# Fitting a minibinder to a phosphatase strand

A lone cysteine marks this site on a eukaryotic serine/threonine-protein phosphatase, sitting in a strand near hydrophobic side chains and an acidic helix. Every structure and every shift in binding described here comes from computation, with no measurement to confirm it.

Target sequence: MSDLDRQIEQLKKCEPLKESEVKALCLKAMEILVEESNVQRVDAPVTICGDIHGQFYDMKELFKVGGDCPKTNYLFLGDFVDRGFYSVETFLLLLALKVRYPDRITLIRGNHESRQITQVYGFYDECLRKYGSVNVWRYCTDIFDYLSF

Starting binder, 63 residues: LFAIRVKSSKKSIEITLKDLSANIIILRVDDYDIIINIKGLREKKLEFRVGDEIIEVELIKKQ

The predicted pose of the binder on its target:
């Protein structure tokens, strides 16, 4: 089992990755996102999902009814973080799945994927609480800059 | 959290996300725009005619 596959299984249990693993994951994701077009073209059939806001268990149920990630195309419309209690695990699972199945998942940047908004609506505080430093928040918000609108 | 499924009645088809606002998703299929009002999705399935194709939009999950 690859480290990425183990990390995906860990995130599916709503267990956050180590800070060093988050850094490595974000670097791999950046390599993929930097090469992607600004125009988001996806193949139907596709499941389109929005307004996740850290609702990890609702997202997990979505994968049950919408199909496993590698078997079905997904378009996530942003607003992954803030408000809900599991924004870290939610975003990291989506990012890990994007790295694992880059042709199956498209991630769009919403207004909540910003350094300013996340400092007010929960994600910054969640990262600080779960990791004890701002580093994970910084890694994640750096990735937001590479997401298409 | 909401989710919809978009599929073609015949074959898989490429779609482009044209625009996104709080309640509106605009998808481009070939030369046609499909406008989906998230709050107006009361029925489980909608159909849109795009040339000779039928595009189905199915509500999978409503918050």

The binder's first strand pairs with the target backbone at Val46, Ile48, Gly50 and Asp51, and its second at Gln40, Val42 and Ala44. Each candidate is built on the baseline, the best design so far, and compared with it.

## L17K and L20V

Binder Leu17 makes a backbone hydrogen bond with target Gln40 and rests on target Ile108, while binder Leu20 touches target Leu77. Is a candidate with L17K and L20V predicted to bind better or worse?

Worse, so the baseline stays. Lys17 still touches target Ile108 and hydrogen-bonds to the target's Leu77 backbone, but Val20 has no lasting contact. Burying a charge and shortening a hydrophobic side chain could each be costly.

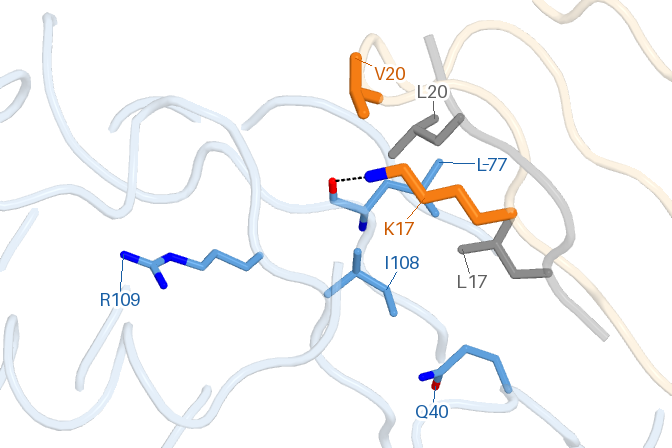
L17K and L20V near target Gln40, Leu77 and Ile108, with old side chains gray, new ones orange and target residues blue. These views use one predicted model apiece and draw its polar contacts as dashes; the description keeps to bonds found in a majority of the models.

## L17M

What is the expected effect of L17M alone, replacing the binder leucine that meets target Gln40 and Ile108?

It is expected to diminish binding greatly. Met17 makes no steady contact, and the second strand changes partners, with binder Ile15 pairing with target Gln40 instead of Val42. Leucine's branched shape may hold this spot in a way flexible methionine cannot.

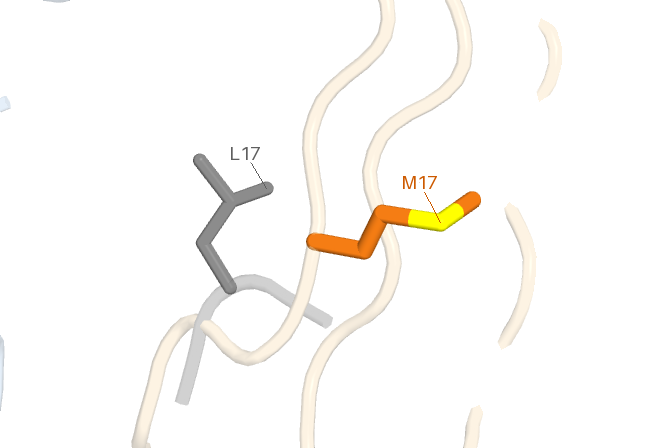
L17M, with the old binder laid onto the new pose and no target residue close enough to draw.

## V6F and S12I

Binder Val6 pairs with the backbone of target Val46, and binder Ser12 grazes target Ala44 and Pro45. Can V6F with S12I out-bind the baseline?

No, it is predicted to fall far short. The binder cannot be placed reliably on the target. Either larger side chain might crowd the paired strands, but there are no dependable contacts to tell.

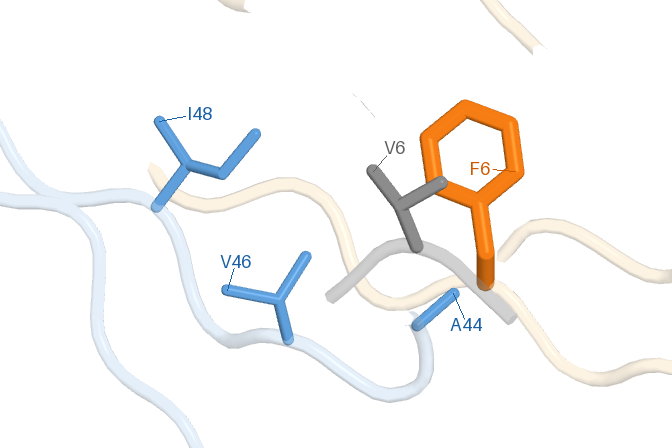
V6F laid onto the earlier design's pose, near target Ala44, Val46 and Ile48.

## E14R and L17N

Binder Glu14 lies against target Arg41, close to the like charge of target Asp43, and binder Leu17 touches target Ile108. Is E14R with L17N predicted to be enhancing, neutral or detrimental?

Strongly detrimental, with no trustworthy bound arrangement. Arginine may simply trade repulsion from target Asp43 for repulsion from target Arg41, while asparagine gives up leucine's hydrophobic surface.

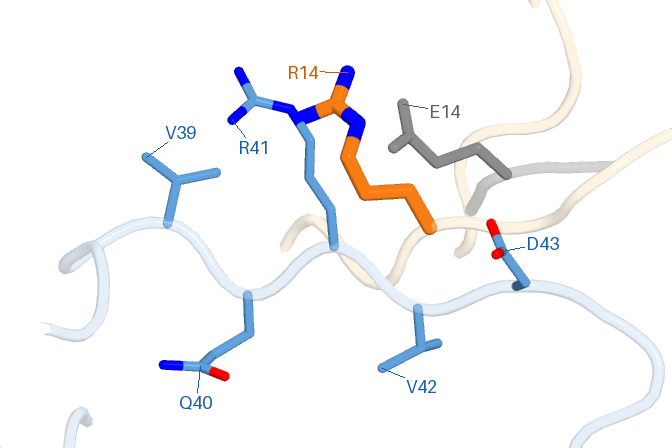
E14R laid onto the earlier design's pose, near target Arg41 and Asp43.

## F2P and E14A

Binder Phe2 pairs with target Gly50 and packs against it and target Asp51 and Leu77. Binder Glu14 leans on target Arg41. Should F2P with E14A bind better or worse?

Much worse, by prediction. The binder shifts: Pro2 keeps a backbone bond to target Gly50 but none of the ring's packing, and Ala14 only brushes the target. Binder Leu1 also loses its bond to target Asp51. Proline, small and lacking an amide hydrogen, probably suits this strand poorly, though E14A may contribute.

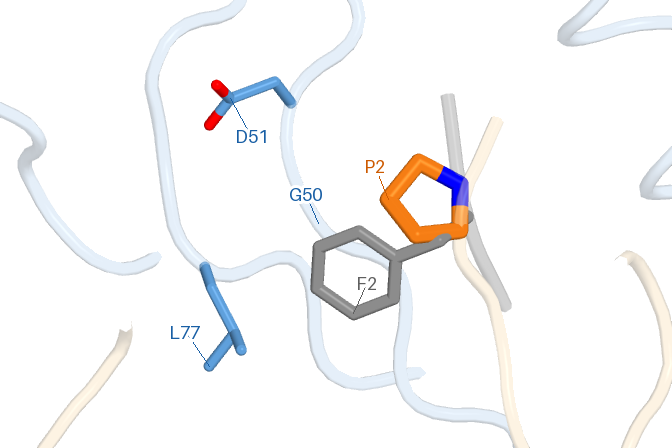
F2P beside target Gly50, Asp51 and Leu77.

## I13L

Binder Ile13, in the second strand, shares a backbone hydrogen bond with target Ala44. What effect is expected from I13L?

It is expected to enhance binding, and this candidate becomes the baseline. Leu13 pairs with target Val42 and packs against target Ala44, whose backbone now bonds to binder Lys11. Binder Ser12 also gains a bond to target Arg41. Moving the side chain's branch one carbon outward may let the strand settle into a better register.

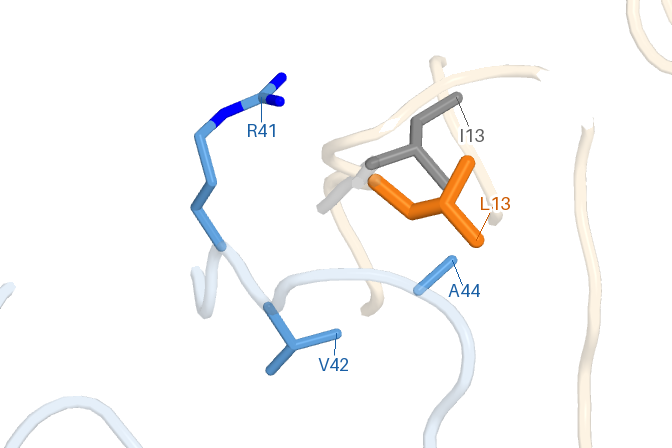
I13L near target Arg41, Val42 and Ala44, with the old binder laid onto the new pose.

## L1M and V50L

Binder Leu1 pairs with target Asp51 and touches target Ile52, Gln55 and Asp58. Binder Val50, in the fifth strand, has no regular target contact. Can L1M with V50L out-bind the baseline?

Yes, it is predicted to, and both mutations carry forward. Met1 hydrogen-bonds to target Asp51 through its backbone and packs against target Asp51, Ile52, Asp58 and Met59. Its longer, flexible chain plausibly fits this recess better. Leu50 stays off the interface, although an indirect contribution remains possible.

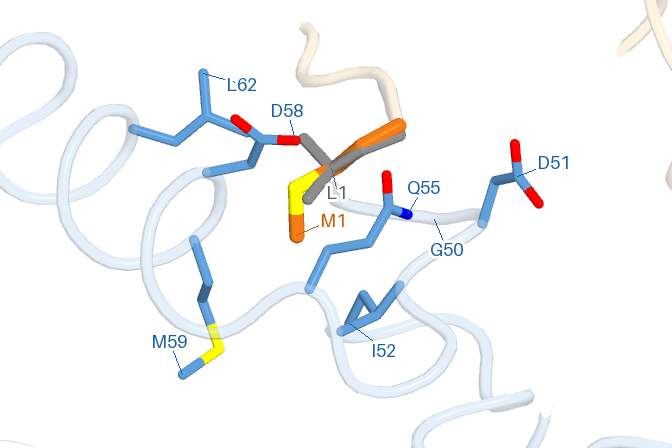
L1M among target Asp51, Ile52, Asp58 and Met59.

## F2Y and A3G

Binder Phe2 sits against target Gly50, Asp51 and Leu77, and binder Ala3 now touches target Leu62. How does F2Y with A3G classify: enhancing, neutral or detrimental?

Predicted to be strongly detrimental. The binder moves, Tyr2 keeps only its contacts with target Gly50, and Gly3 hardly reaches the target. The added hydroxyl may fit badly, or glycine may loosen the strand.

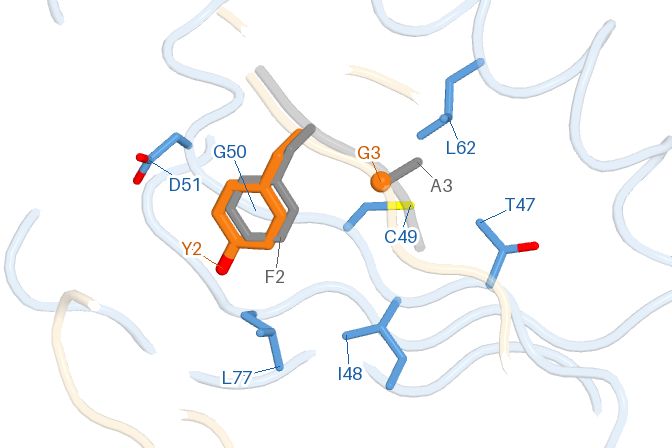
F2Y and A3G near target Ile48, Gly50, Asp51, Leu62 and Leu77.

## A3I

Binder Ala3 offers only a methyl group to target Leu62. Would A3I alone bind better or worse?

Worse; predicted binding drops. Ile3 still touches target Leu62, but the binder's sixth strand loses Ile60's packing on target Thr47 and Lys62's salt bridge with target Asp58, despite polar gains elsewhere. The extra bulk may nudge that strand away.

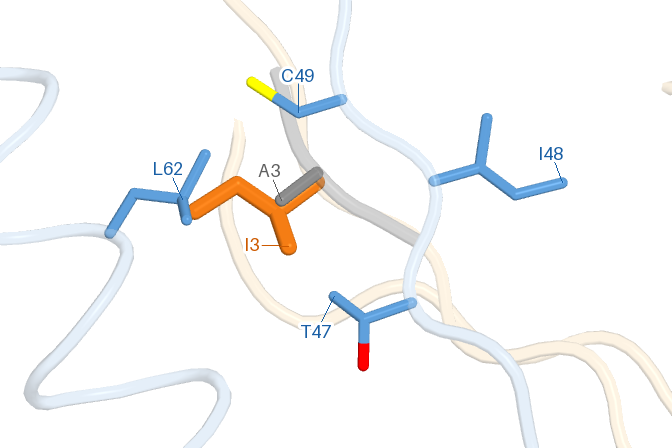
A3I near target Thr47, Cys49 and Leu62.

## M1K and I15S

Binder Met1 nestles among target Asp51, Ile52, Asp58 and Met59. Binder Ile15 pairs with target Gln40 and covers target Val42 and Leu75. What should M1K with I15S do?

It is expected to weaken binding sharply, and no credible complex emerges. Although lysine might seem suited to the target's aspartates, both mutations replace hydrophobic side chains with polar ones, a likely cost.

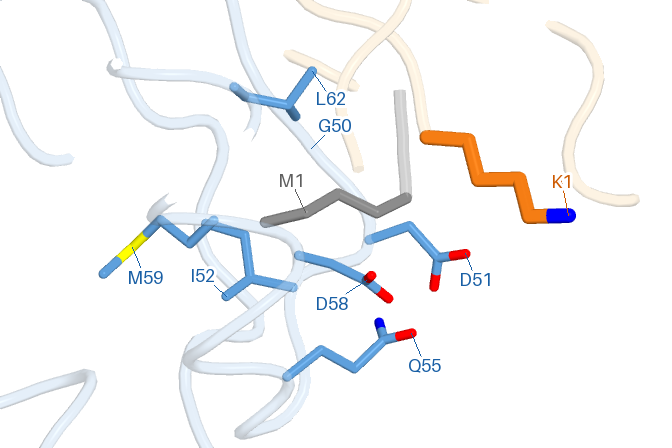
M1K laid onto the earlier design's pose, near target Asp51, Ile52, Asp58 and Met59.

## V6M and L17W

Binder Val6 pairs with target Val46 and touches target Ile48, while binder Leu17 now rests on target Leu77. Can V6M with L17W beat the baseline?

No, predicted binding falls far short. Met6 preserves valine's contacts, but Trp17 finds no stable partner, and binder Asp30 loses its salt bridge with target Arg41. Suspicion falls on the bulky tryptophan, though neither mutation is tested alone.

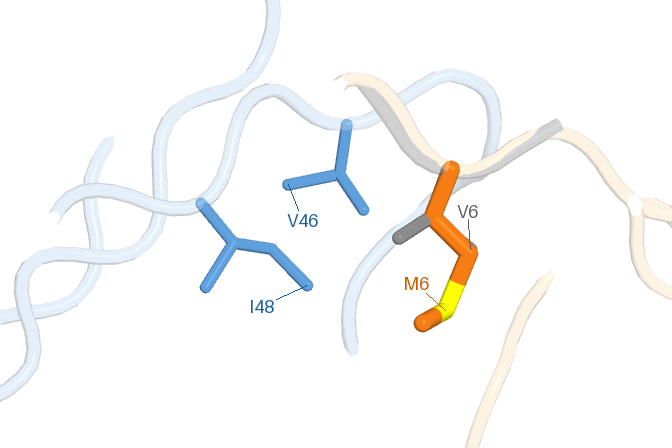
V6M beside target Val46 and Ile48.

## K7R and L13V

Binder Lys7 skims target Pro45, and binder Leu13 pairs with target Val42 while packing against target Ala44. Is K7R with L13V enhancing, neutral or detrimental to predicted affinity?

Detrimental. Arg7 is as marginal as the lysine, while Val13 pairs with target Ala44 and binder Lys11 loses that bond. This resembles the starting register, suggesting that valine, branched next to the backbone like isoleucine, undoes leucine's benefit.

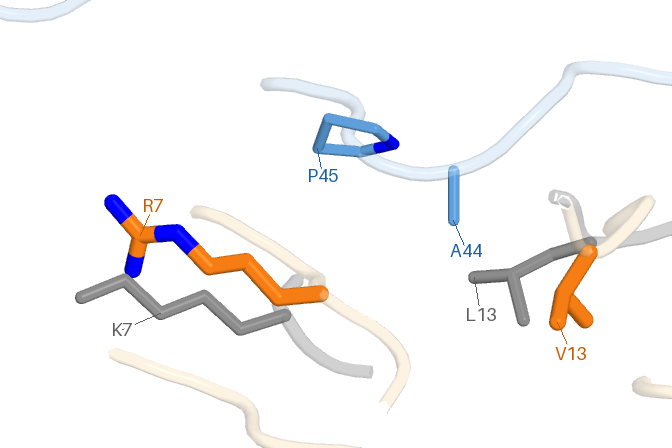
L13V and K7R near target Ala44 and Pro45, with the old binder laid onto the new pose.

## R5F and L13I

Binder Arg5 hydrogen-bonds to the backbone of target Gly66, and binder Leu13 meets target Val42 and Ala44. Does R5F with L13I come out better or worse?

Worse; computed binding declines. Phe5 packs against target Pro45 and Val46 but cannot replace arginine's hydrogen bond. Ile13 returns to pairing with target Ala44, again at the expense of binder Lys11. Either change could account for the drop.

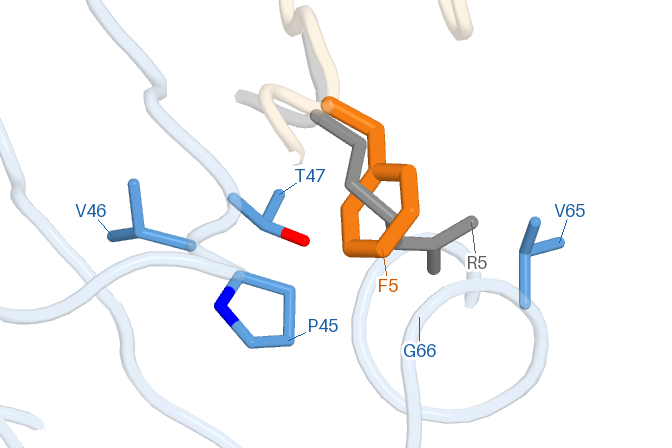
R5F near target Pro45, Val46 and Gly66.

## S9T

Binder Ser9 sits in a loop with no persistent target contact. What is the expected effect of S9T?

Essentially none, and the baseline stays. Thr9 also remains clear of the target, so its extra methyl probably has nothing to act on. Binder Met1 gains backbone pairing with target Asp51, without evident benefit.

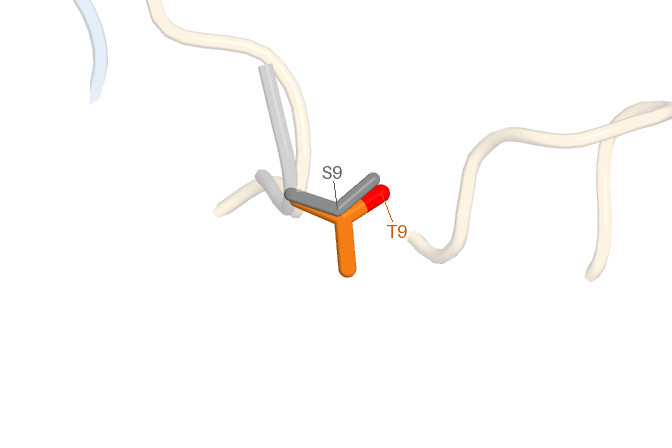
S9T, with no target residue close enough to draw.

## D31G and K61F

Binder Asp31 lies in a loop without steady target contact, and binder Lys61, in the sixth strand, just brushes target Val65. Can D31G with K61F out-bind the baseline?

Yes, by prediction, and both mutations are kept. Phe61 packs against target Glu61 and Leu62, and binder Met1 reaches target Gln55, although binder Lys62 loses its salt bridge with target Asp58. A ring covering the helix's nonpolar atoms is a plausible gain. Gly31 touches no target residue steadily but could help by relaxing its loop.

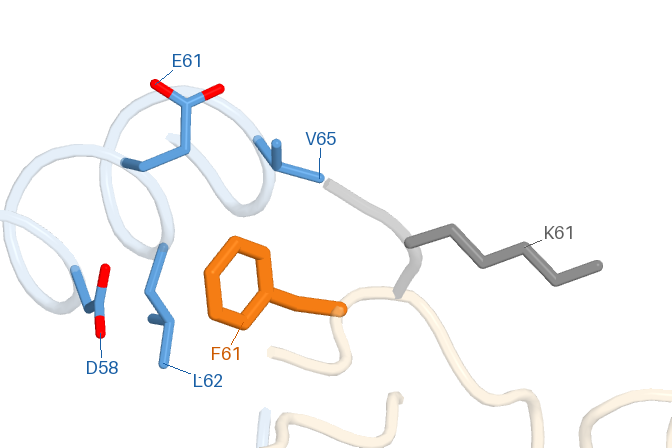
K61F near target Asp58, Glu61, Leu62 and Val65.

## K11V

Binder Lys11, in the loop before the second strand, pairs through its backbone with target Ala44. Is K11V enhancing, neutral or detrimental?

Strongly detrimental, according to the prediction. Val11 keeps that bond, yet distant binder Met1 loses its contact with target Gln55 and its bond to target Asp51, and binder Phe2 leaves target Cys49. The local contacts do not explain this; valine may distort the loop.

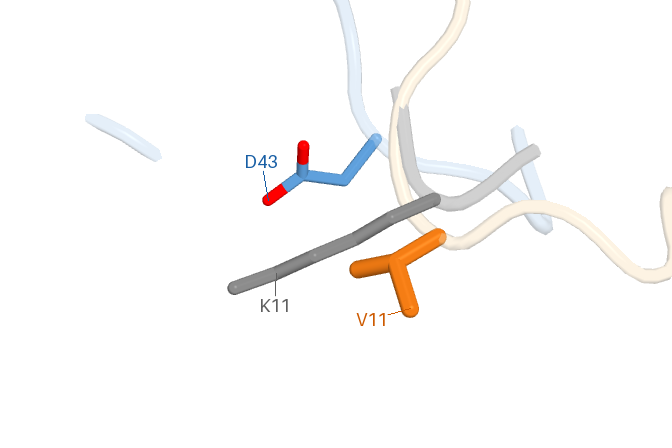
K11V near target Asp43.

## What the predictions favor

The best design carries L1M, I13L, D31G, V50L and K61F. It is predicted to bind far better than the start, through a confidently modelled interface.

Final sequence: MFAIRVKSSKKSLEITLKDLSANIIILRVDGYDIIINIKGLREKKLEFRLGDEIIEVELIFKQ

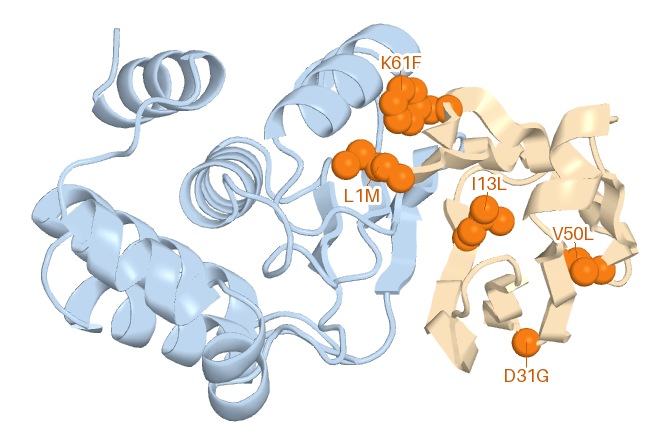
The whole final complex, with the target pale blue, the binder pale orange and side chains that differ from the start as orange spheres.

The predictions favor backbone pairing along two binder strands, supported by closely fitted hydrophobic side chains. In the first, binder Met1 fills the recess by target Ile52 and Met59, Phe2 covers target Cys49 through Asp51 and Leu77, and small Ala3 meets target Leu62. Binder Ile4 and Val6 rest on target Ile48, while Arg5 supplies hydrogen bonds to target Thr47 and Gly66.

In the second strand, the models prefer leucine at binder position 13, against target Ala44, and retain binder Ile15, Leu17 and Leu20 over the patch formed by target Val42, Leu75, Leu77 and Ile108. An aromatic ring at binder position 61 appears to suit the helix at target Glu61 and Leu62.

The clearest things to avoid, each tested alone, are isoleucine at binder position 3, valine at 11 and methionine at 17. Paired mutations also caution against any other replacement tried for binder Leu17, valine or isoleucine at 13, polar residues at 1 and 15, larger ones at 6, and the loss of Phe2.